A surface that mixes charged side chains with hydrophobic patches asks two things of a binder: it must cover the nonpolar groups, and it must replace the water it strips from the polar ones. The target here, a bacterial PqqD family protein, posed that problem to an antibody Fv. All structures and outcomes below are a model's predictions, plausible but unchecked by experiment.

Target: MTESQEKTNLLELTPTRNVQWEFDENQLVVLLIPKFKNRFTVKYFEPLLAKKHFRLKLDTFGSFVWNQADGNATVMAIGDKMKTHFGDSVEPVYERVGKFIHMLQREKFITLNHPK

Starting design: VH: EVKLHQSGAELVNPGASVKISCKAPGYNFTDYMTEWVKQRPGHGLEWIGEISSAFDFINYNEKFKDKATFTADTSSNTAYMQLSSLTSDDSAVYYCAKDRFEYWGQGTTVTVSS VL: DIELTQSPSSMYASLGERVTITCKASQDVGFFVNWFQQKPGKSPKTLIYHANSLDDGVPSRFSGSGSGQDYSLIISSLEFEDMGIYYCLQYYGIQNTFGGGTKLELK

A model of the two together, with the target as the first chain:
Amino acid sequence: MTESQEKTNLLELTPTRNVQWEFDENQLVVLLIPKFKNRFTVKYFEPLLAKKHFRLKLDTFGSFVWNQADGNATVMAIGDKMKTHFGDSVEPVYERVGKFIHMLQREKFITLNHPK
Amino acid sequence: EVKLHQSGAELVNPGASVKISCKAPGYNFTDYMTEWVKQRPGHGLEWIGEISSAFDFINYNEKFKDKATFTADTSSNTAYMQLSSLTSDDSAVYYCAKDRFEYWGQGTTVTVSS
Amino acid sequence: DIELTQSPSSMYASLGERVTITCKASQDVGFFVNWFQQKPGKSPKTLIYHANSLDDGVPSRFSGSGSGQDYSLIISSLEFEDMGIYYCLQYYGIQNTFGGGTKLELK
Repeated sequence: MTESQEKTNLLELTPTRNVQWEFDENQLVVLLIPKFKNRFTVKYFEPLLAKKHFRLKLDTFGSFVWNQADGNATVMAIGDKMKTHFGDSVEPVYERVGKFIHMLQREKFITLNHPK
Repeated sequence: EVKLHQSGAELVNPGASVKISCKAPGYNFTDYMTEWVKQRPGHGLEWIGEISSAFDFINYNEKFKDKATFTADTSSNTAYMQLSSLTSDDSAVYYCAKDRFEYWGQGTTVTVSS
Repeated sequence: DIELTQSPSSMYASLGERVTITCKASQDVGFFVNWFQQKPGKSPKTLIYHANSLDDGVPSRFSGSGSGQDYSLIISSLEFEDMGIYYCLQYYGIQNTFGGGTKLELK
């Protein structure tokens, strides 16, 4: 199959946030992740709970990446900004950002699109 | 109920190579990352590395970068790990896993004869 | 690399006992922690993902807790079938790492 023979270069894609989030007191990102995903759990447990979301706190690295994921920057550009902002402490920056973005996409916390 | 299927056990001579396959069912896994794990008899789990079947991304544990080579075939939904220059230290059960280690293969036992 | 220190390395517990296994990370891993159970001769089985989310089909006596660098797996009331080895894993860093394992045996 011709179309499936070549992998997409992750660094060229643009991530866009796809879940609700907020900032904590230290300006770190807190993702608001739905607690229940299957029909049985949602039907019988969610109405009884005070909270309907997991609060998933990102560290400084993750928060910086998340704040750039607005659909306007490629993964490579995000890595460039990370390197400028944090210096050598984030190396290997493109691999780290790439892995983190891949993880977020798998969880459907972001979407990935080709740049215009 | 989603299971990963690995290729069968291998008995090989020192210095040889083996190639282990890990097939996900024809199921809608978007942006698949395949993880590879080593477990020597009586030892814990050791991460070898990961490969994306959808993106141009491969990440090796530094310890294994000269030992393991990952490839993937998107059309057959199969990932591969080749182990080279085998020694007795490479005798282990090798697992694949996907989706943040939520799904595991059954393991492939590699025995390097001494 | 992010190191995971699992405690204890082995333990004995009685049926019905509350069991706690800990996993300490060398840095903040942001809930990107899984817990696994492995029985002799079998593949690891995922119990907990995202530090505290119970995987489908896992008995409700299992739970996970923690944040930052400190994570725990809890078995509220030990059953005979819970004997085995338990591992934590972090997948936040560029290198994924497993804890050293905790062998749980019947007292």

Numbering is sequential along each chain. Binder residues are marked heavy or light, and unmarked residues belong to the target. At the start, the heavy chain's CDR-H2 loop lay against T8, L10, L13 and H102, while the light chain's CDR-L3 met the helix bearing K99 and M103.

In the first trial, heavy M33->V + heavy D56->W scored far below the starting design. The methionine had rested on H102, and the aspartate's backbone had hydrogen-bonded to that of T8. The variant could not be placed reliably, so neither mutation could be singled out.

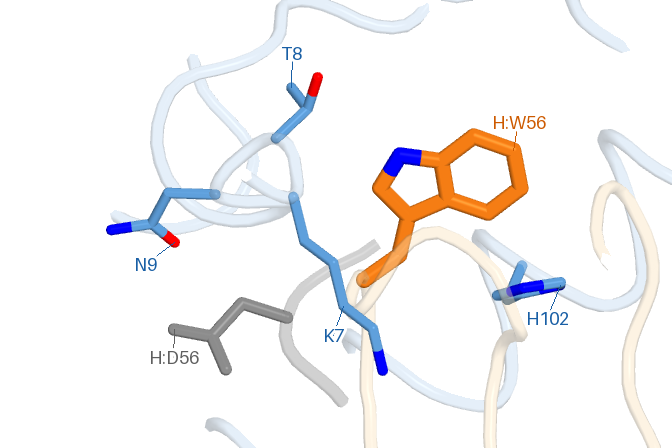
Heavy D56->W is laid onto the earlier pose near target K7, T8 and N9, with the old side chain gray, the new one orange and target residues blue. Only one of the repeated predictions is pictured each time, with dashes for its possible hydrogen bonds; a bond that most other predictions lack is treated as absent in the text.

Heavy F55->W + heavy D56->N + light G93->D brought a large predicted loss, again without a dependable pose. Heavy F55 had nestled among T8, L10, L13, H102 and L112, where tryptophan may have been too bulky. The other mutations replaced residues whose backbones had bonded to T8 and K99.

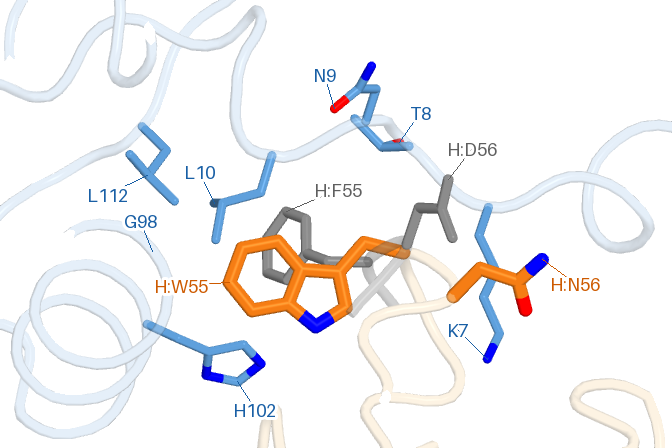
Heavy F55->W + heavy D56->N are laid onto the earlier pose beside target T8, L10, H102 and L112.

Heavy F55->Y + light N96->Y came out ahead in the prediction and became the running best. Heavy Y55 kept the ring against L10, L13 and L112 and added hydrogen bonds to H102 and Q105, a plausible match for a hydrophobic patch with a polar rim. Light Y96 bonded to R106 and lay against it, where asparagine had bonded to K99. The pose also shifted, moving the salt bridge of heavy E50 from K99 to R106.

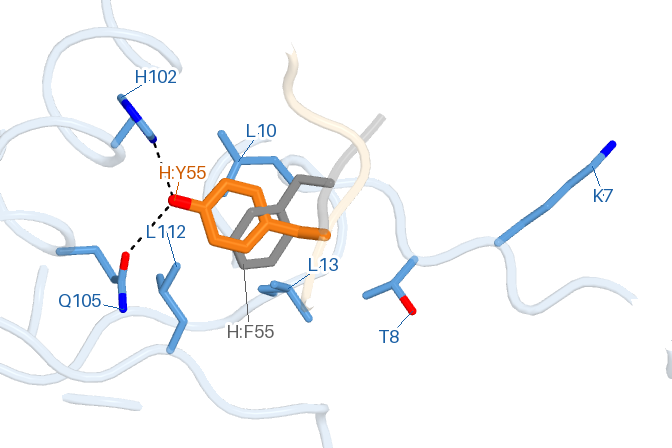
Heavy F55->Y is shown among target L10, L13, H102, Q105 and L112.

Heavy M33->D + light N52->D + light I94->F was predicted to be advantageous and was carried forward. Heavy D33 replaced packing on H102 with a hydrogen bond. Light D52, in CDR-L2, formed a salt bridge with K35, where asparagine had only grazed F54. Light F94 covered K99 and F100, giving up the isoleucine's contacts with M103 and R106. Any of these could have contributed.

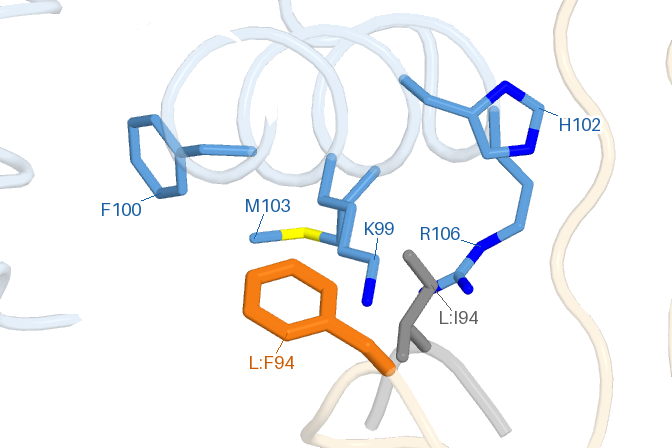
Light I94->F is shown beside target K99, F100 and M103.

A predicted loss followed from heavy Y32->W + heavy S53->P + heavy D99->E. The original residues had only brushed K108, K7 and R39, and their replacements engaged the target no better. The harm may have been indirect, since heavy Y55 lost its bond to H102 and heavy S52 its bond to K7.

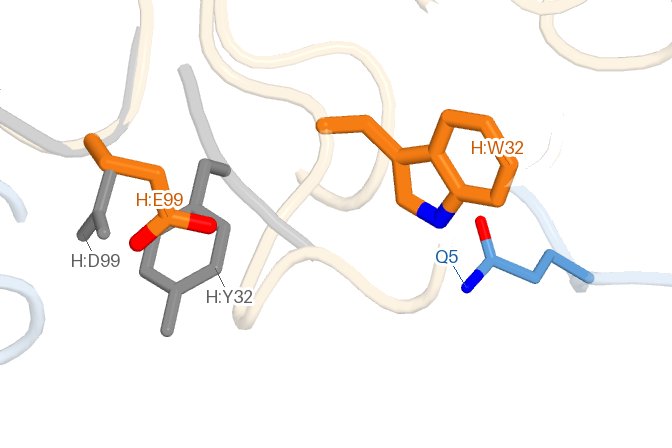
Heavy Y32->W + heavy D99->E are shown with target Q5, the old binder laid onto the new pose.

Heavy Y55->F + heavy F57->D + heavy R100->F + light F31->Y fell far behind in the prediction, and its pose was uncertain. The mutations removed the hydroxyl that bonded to H102 and Q105, a ring lying on K99 and H102, and the salt bridge from CDR-H3 to E107. They also added a hydroxyl to the ring touching I33 and F54. Their effects could not be separated.

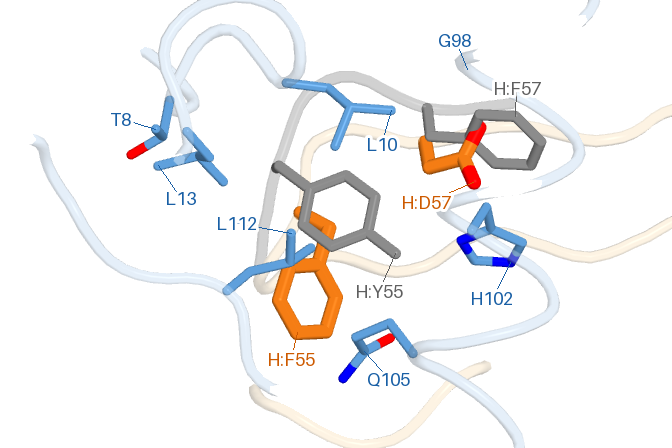
Heavy Y55->F + heavy F57->D are laid onto the earlier pose near target L10, H102 and Q105.

Heavy D33->E + heavy Y55->F + light D52->S + light F94->I scored below the running best. The longer heavy E33 kept the bond to H102 and reached R106 with a salt bridge. This apparently did not repay the lost hydrogen bonds of heavy Y55, the bridge from light D52 to K35 and the contact of light F94 with F100.

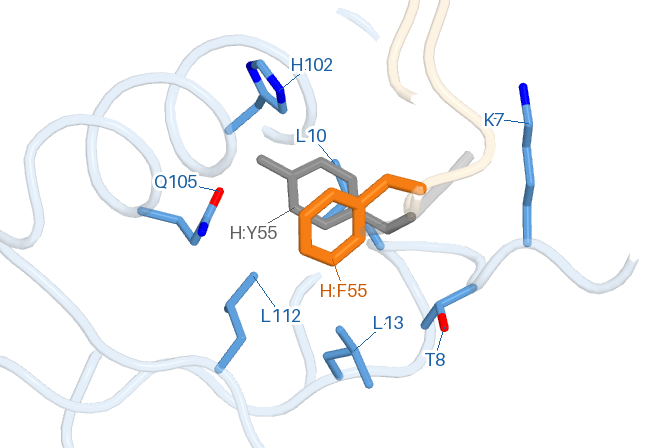
Heavy Y55->F is shown beside target L13, H102 and Q105.

Light D56->E + light Y91->K + light Y92->L + light Y96->F was predicted to be tolerated, leaving the running best in place. Light D56 and Y92 had been marginal contacts. Light positions 91 and 96 lost their hydrogen bonds to R106, but light F96 still lay against it, and new links from heavy E50 and light G93 may have compensated.

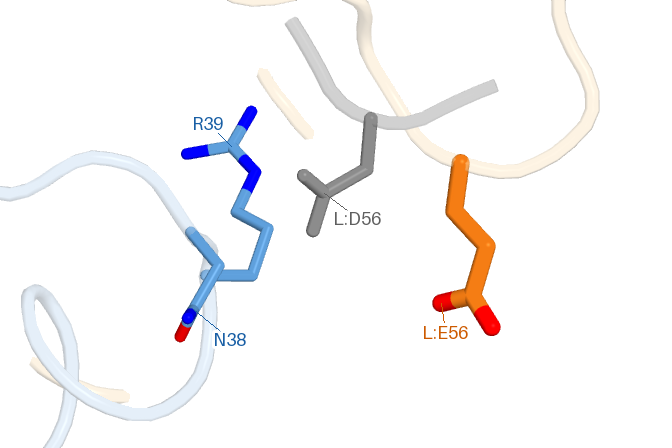
Light D56->E is shown near target N38 and R39.

The model rated heavy Y55->F + heavy R100->Y + light F94->I as severely damaging. Heavy Y100 traded the salt bridge with E107 for hydrogen bonds to the backbone of R106 and E107. Meanwhile, the bonds from heavy Y55 to H102 and Q105 disappeared, as did the light F94 contact with F100. New hydrogen bonds in one place evidently did not offset the losses.

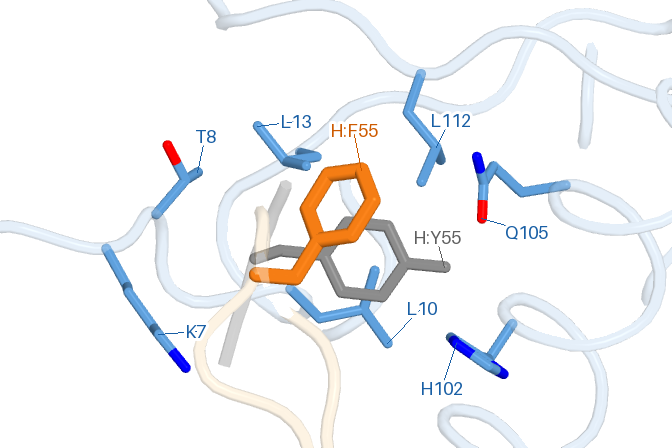
Heavy Y55->F is shown amid target L10, H102, Q105 and L112.

With heavy F29->L + heavy S52->N + heavy D56->G + light Y91->L, the prediction hardly moved, and the variant was set aside. Heavy position 29 stayed clear of the target, heavy N52 exchanged a bond to K7 for packing on H102, and light L91 kept the backbone bond to R106. Heavy G56 largely let go of T8, N9 and L10, perhaps cushioned by a new backbone bond between heavy Y55 and L10.

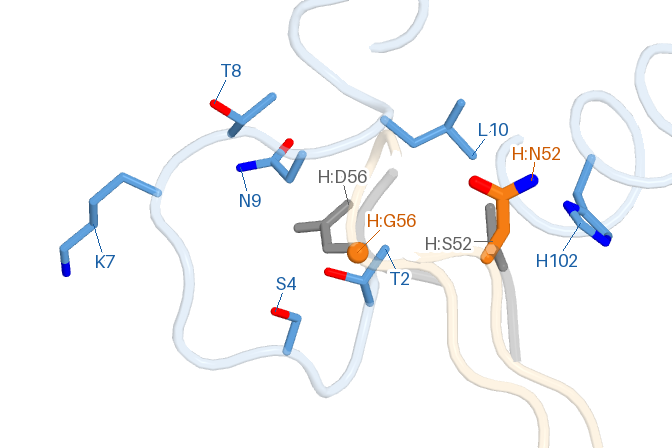
Heavy D56->G + heavy S52->N are shown near target K7, T8, N9, L10 and H102.

Heavy Y55->F + heavy F57->M + heavy N59->G scored far below the running best. Heavy F55 lacked the bonds to H102 and Q105 and slipped off T8 and L10. Heavy M57 left H102 for L10 and G98 while staying on K99, and heavy G59 lost a faint contact with K99. The pose shifted, suggesting that the original rings helped to seat CDR-H2.

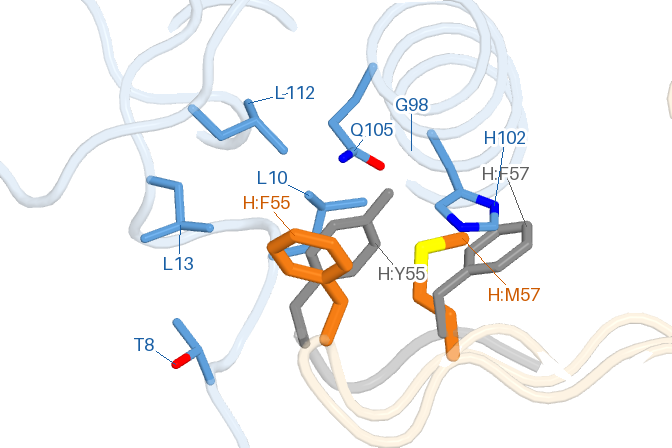
Heavy Y55->F + heavy F57->M are shown with target L10, G98, H102 and Q105.

For heavy I51->L + heavy Y55->H + light D55->Y + light F94->Y, the predicted loss was large. Heavy I51 had scarcely met the target, but the smaller, more polar heavy H55 retained only Q105 and L112 of the tyrosine's partners. Light Y55 gave up a salt bridge with R39, light Y94 no longer reached F100, and the binder changed position.

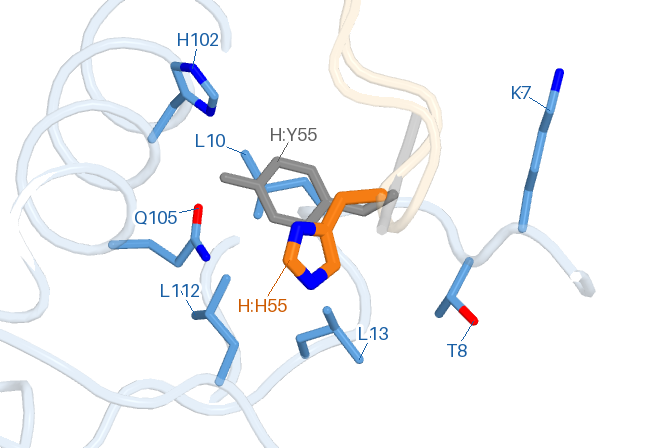
Heavy Y55->H is shown among target L10, L13, Q105 and L112.

Light F31->L + light Y49->E + light D52->H came out behind in the prediction. Light L31 kept F54 but lost I33, and light H52 dropped the bridge to K35. In the framework, light E49 bridged to K37 instead of packing on R39, which also lost its bridge with heavy E102. The new ion pair seemed a poor exchange.

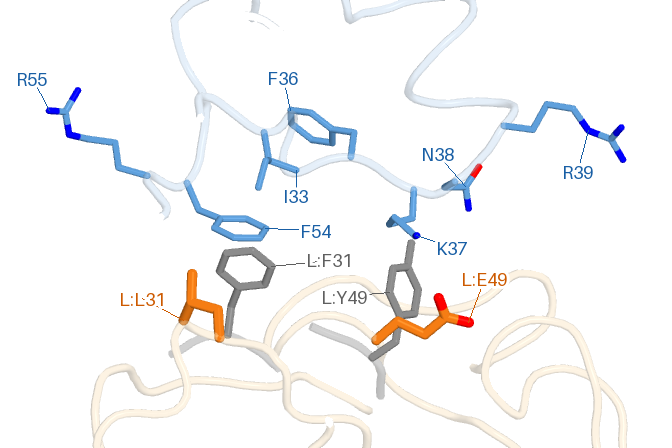
Light F31->L + light Y49->E are shown near target I33, K37, R39 and F54.

Heavy F57->Y + heavy R100->A + light F94->L + light Y96->A was predicted to be damaging. Heavy Y57 moved from K99 toward L10, light L94 only grazed K99, and both alanines lost touch with the target. Heavy D33, E35 and E50 gained salt bridges to R106, but these apparently could not make up for the lost contacts.

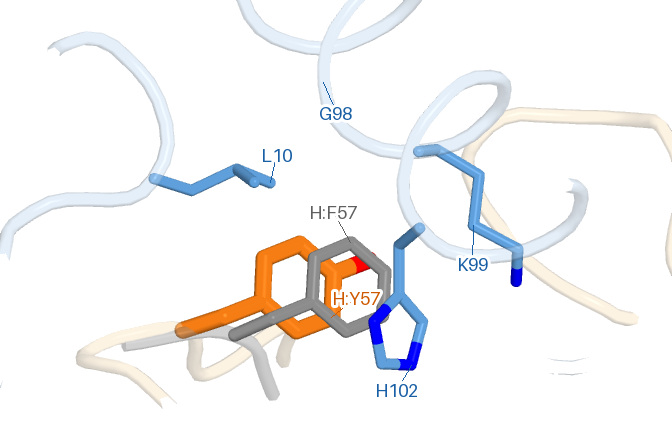
Heavy F57->Y is shown beside target L10, K99 and H102.

Heavy S52->Y + heavy F57->Y scored level with the running best and was not kept. Heavy Y52 packed on H102 in place of the backbone bond to K7, while heavy Y57 kept the phenylalanine's partners, K99 and H102. Heavy D56 exchanged T8, N9 and L10 for a salt bridge with K7. This result suggests that heavy Y57 was not the main cause of the preceding loss.

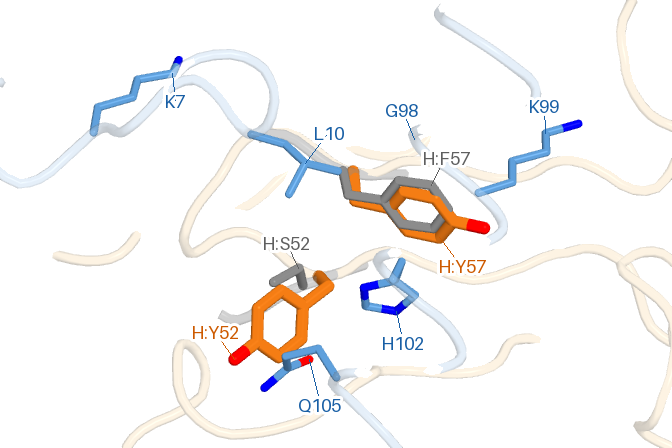
Heavy F57->Y + heavy S52->Y are shown near target K7, K99 and H102.

Heavy Y55->I + heavy D56->K produced a large predicted loss. The branched isoleucine touched only L13, abandoning the ring's broad contact and its hydrogen bonds. The lysine stayed on N9 but lost the bonds to the backbone of T8 and L10. Since a variant with glycine at heavy 56 had been tolerated, those bonds alone probably did not explain the drop.

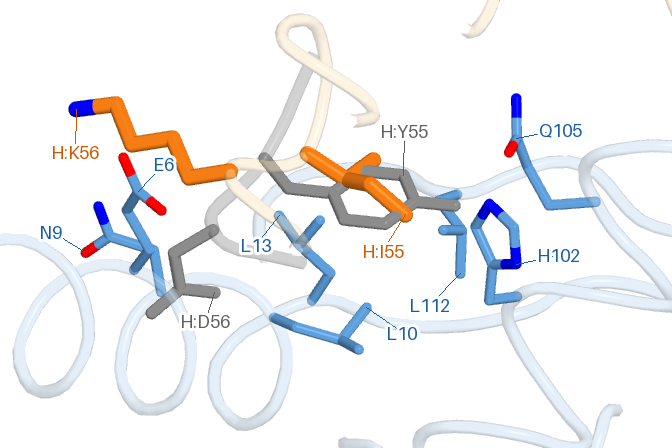
Heavy Y55->I + heavy D56->K are shown with target N9, L10, L13 and H102.

Heavy S52->Y + heavy A54->G + heavy R100->S + light D55->E yielded a predicted gain and became the running best. Heavy Y52 again left K7 for H102, and heavy G54 remained marginal. Heavy S100 surrendered the bridge to E107 but also removed a positive charge from beside R106. The longer light E55 kept the bridge to R39 and added packing, while heavy N59 gained a bond to K99, and light F31 and H50 engaged K35. Heavy Y52 had earlier appeared in a neutral variant, so the gain may have depended on its companions.

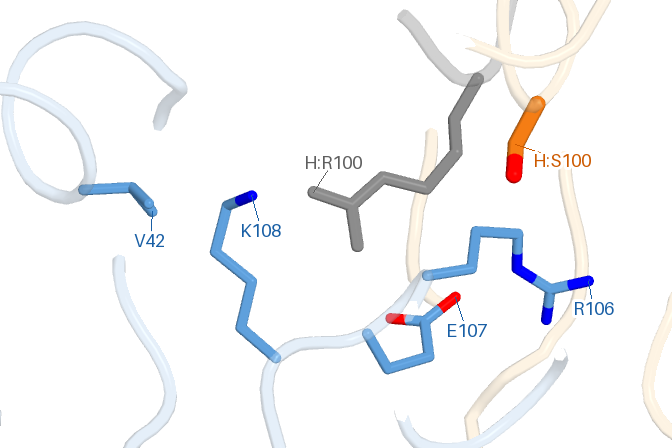
Heavy R100->S is shown near target R106 and E107.

That variant was the best overall, scoring far above the start with a confidently modelled interface.

Final design: VH: EVKLHQSGAELVNPGASVKISCKAPGYNFTDYDTEWVKQRPGHGLEWIGEIYSGYDFINYNEKFKDKATFTADTSSNTAYMQLSSLTSDDSAVYYCAKDSFEYWGQGTTVTVSS VL: DIELTQSPSSMYASLGERVTITCKASQDVGFFVNWFQQKPGKSPKTLIYHADSLEDGVPSRFSGSGSGQDYSLIISSLEFEDMGIYYCLQYYGFQYTFGGGTKLELK

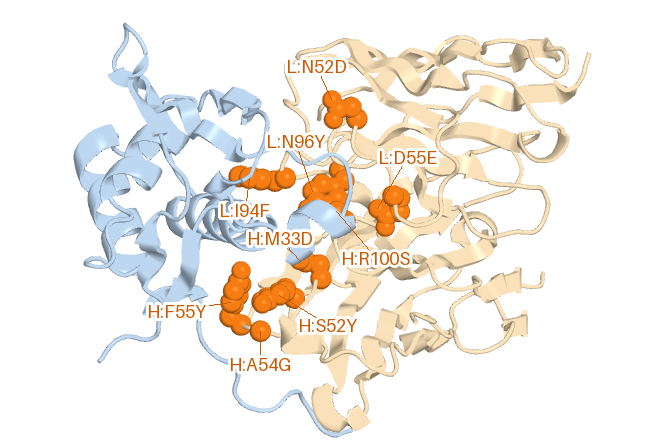
The final complex is shown with the target pale blue, the binder pale orange and the side chains that differ from the start as orange spheres.

The predictions favor tyrosine at heavy 55, with its ring on L10, L13 and L112 and its hydroxyl within reach of H102. Every variant that replaced this tyrosine fell behind, although always alongside other mutations. Around H102 they favor a hydrogen-bonding carboxylate at heavy 33 and rings at heavy 52 and 57, with heavy D56 holding the stretch from T8 to L10. On the light chain they favor acids at 52 and 55 for K35 and R39, and aromatic residues at 31 for I33 and F54, at 49 for R39, at 94 for K99 and F100, and at 96 for R106. Heavy 100 needed no salt bridge and could be a small serine, whereas aromatic residues there appeared only in large predicted losses. The model's preferences also argue against tryptophan or lysine at heavy 56, and against giving up well-seated rings for extra ion pairs.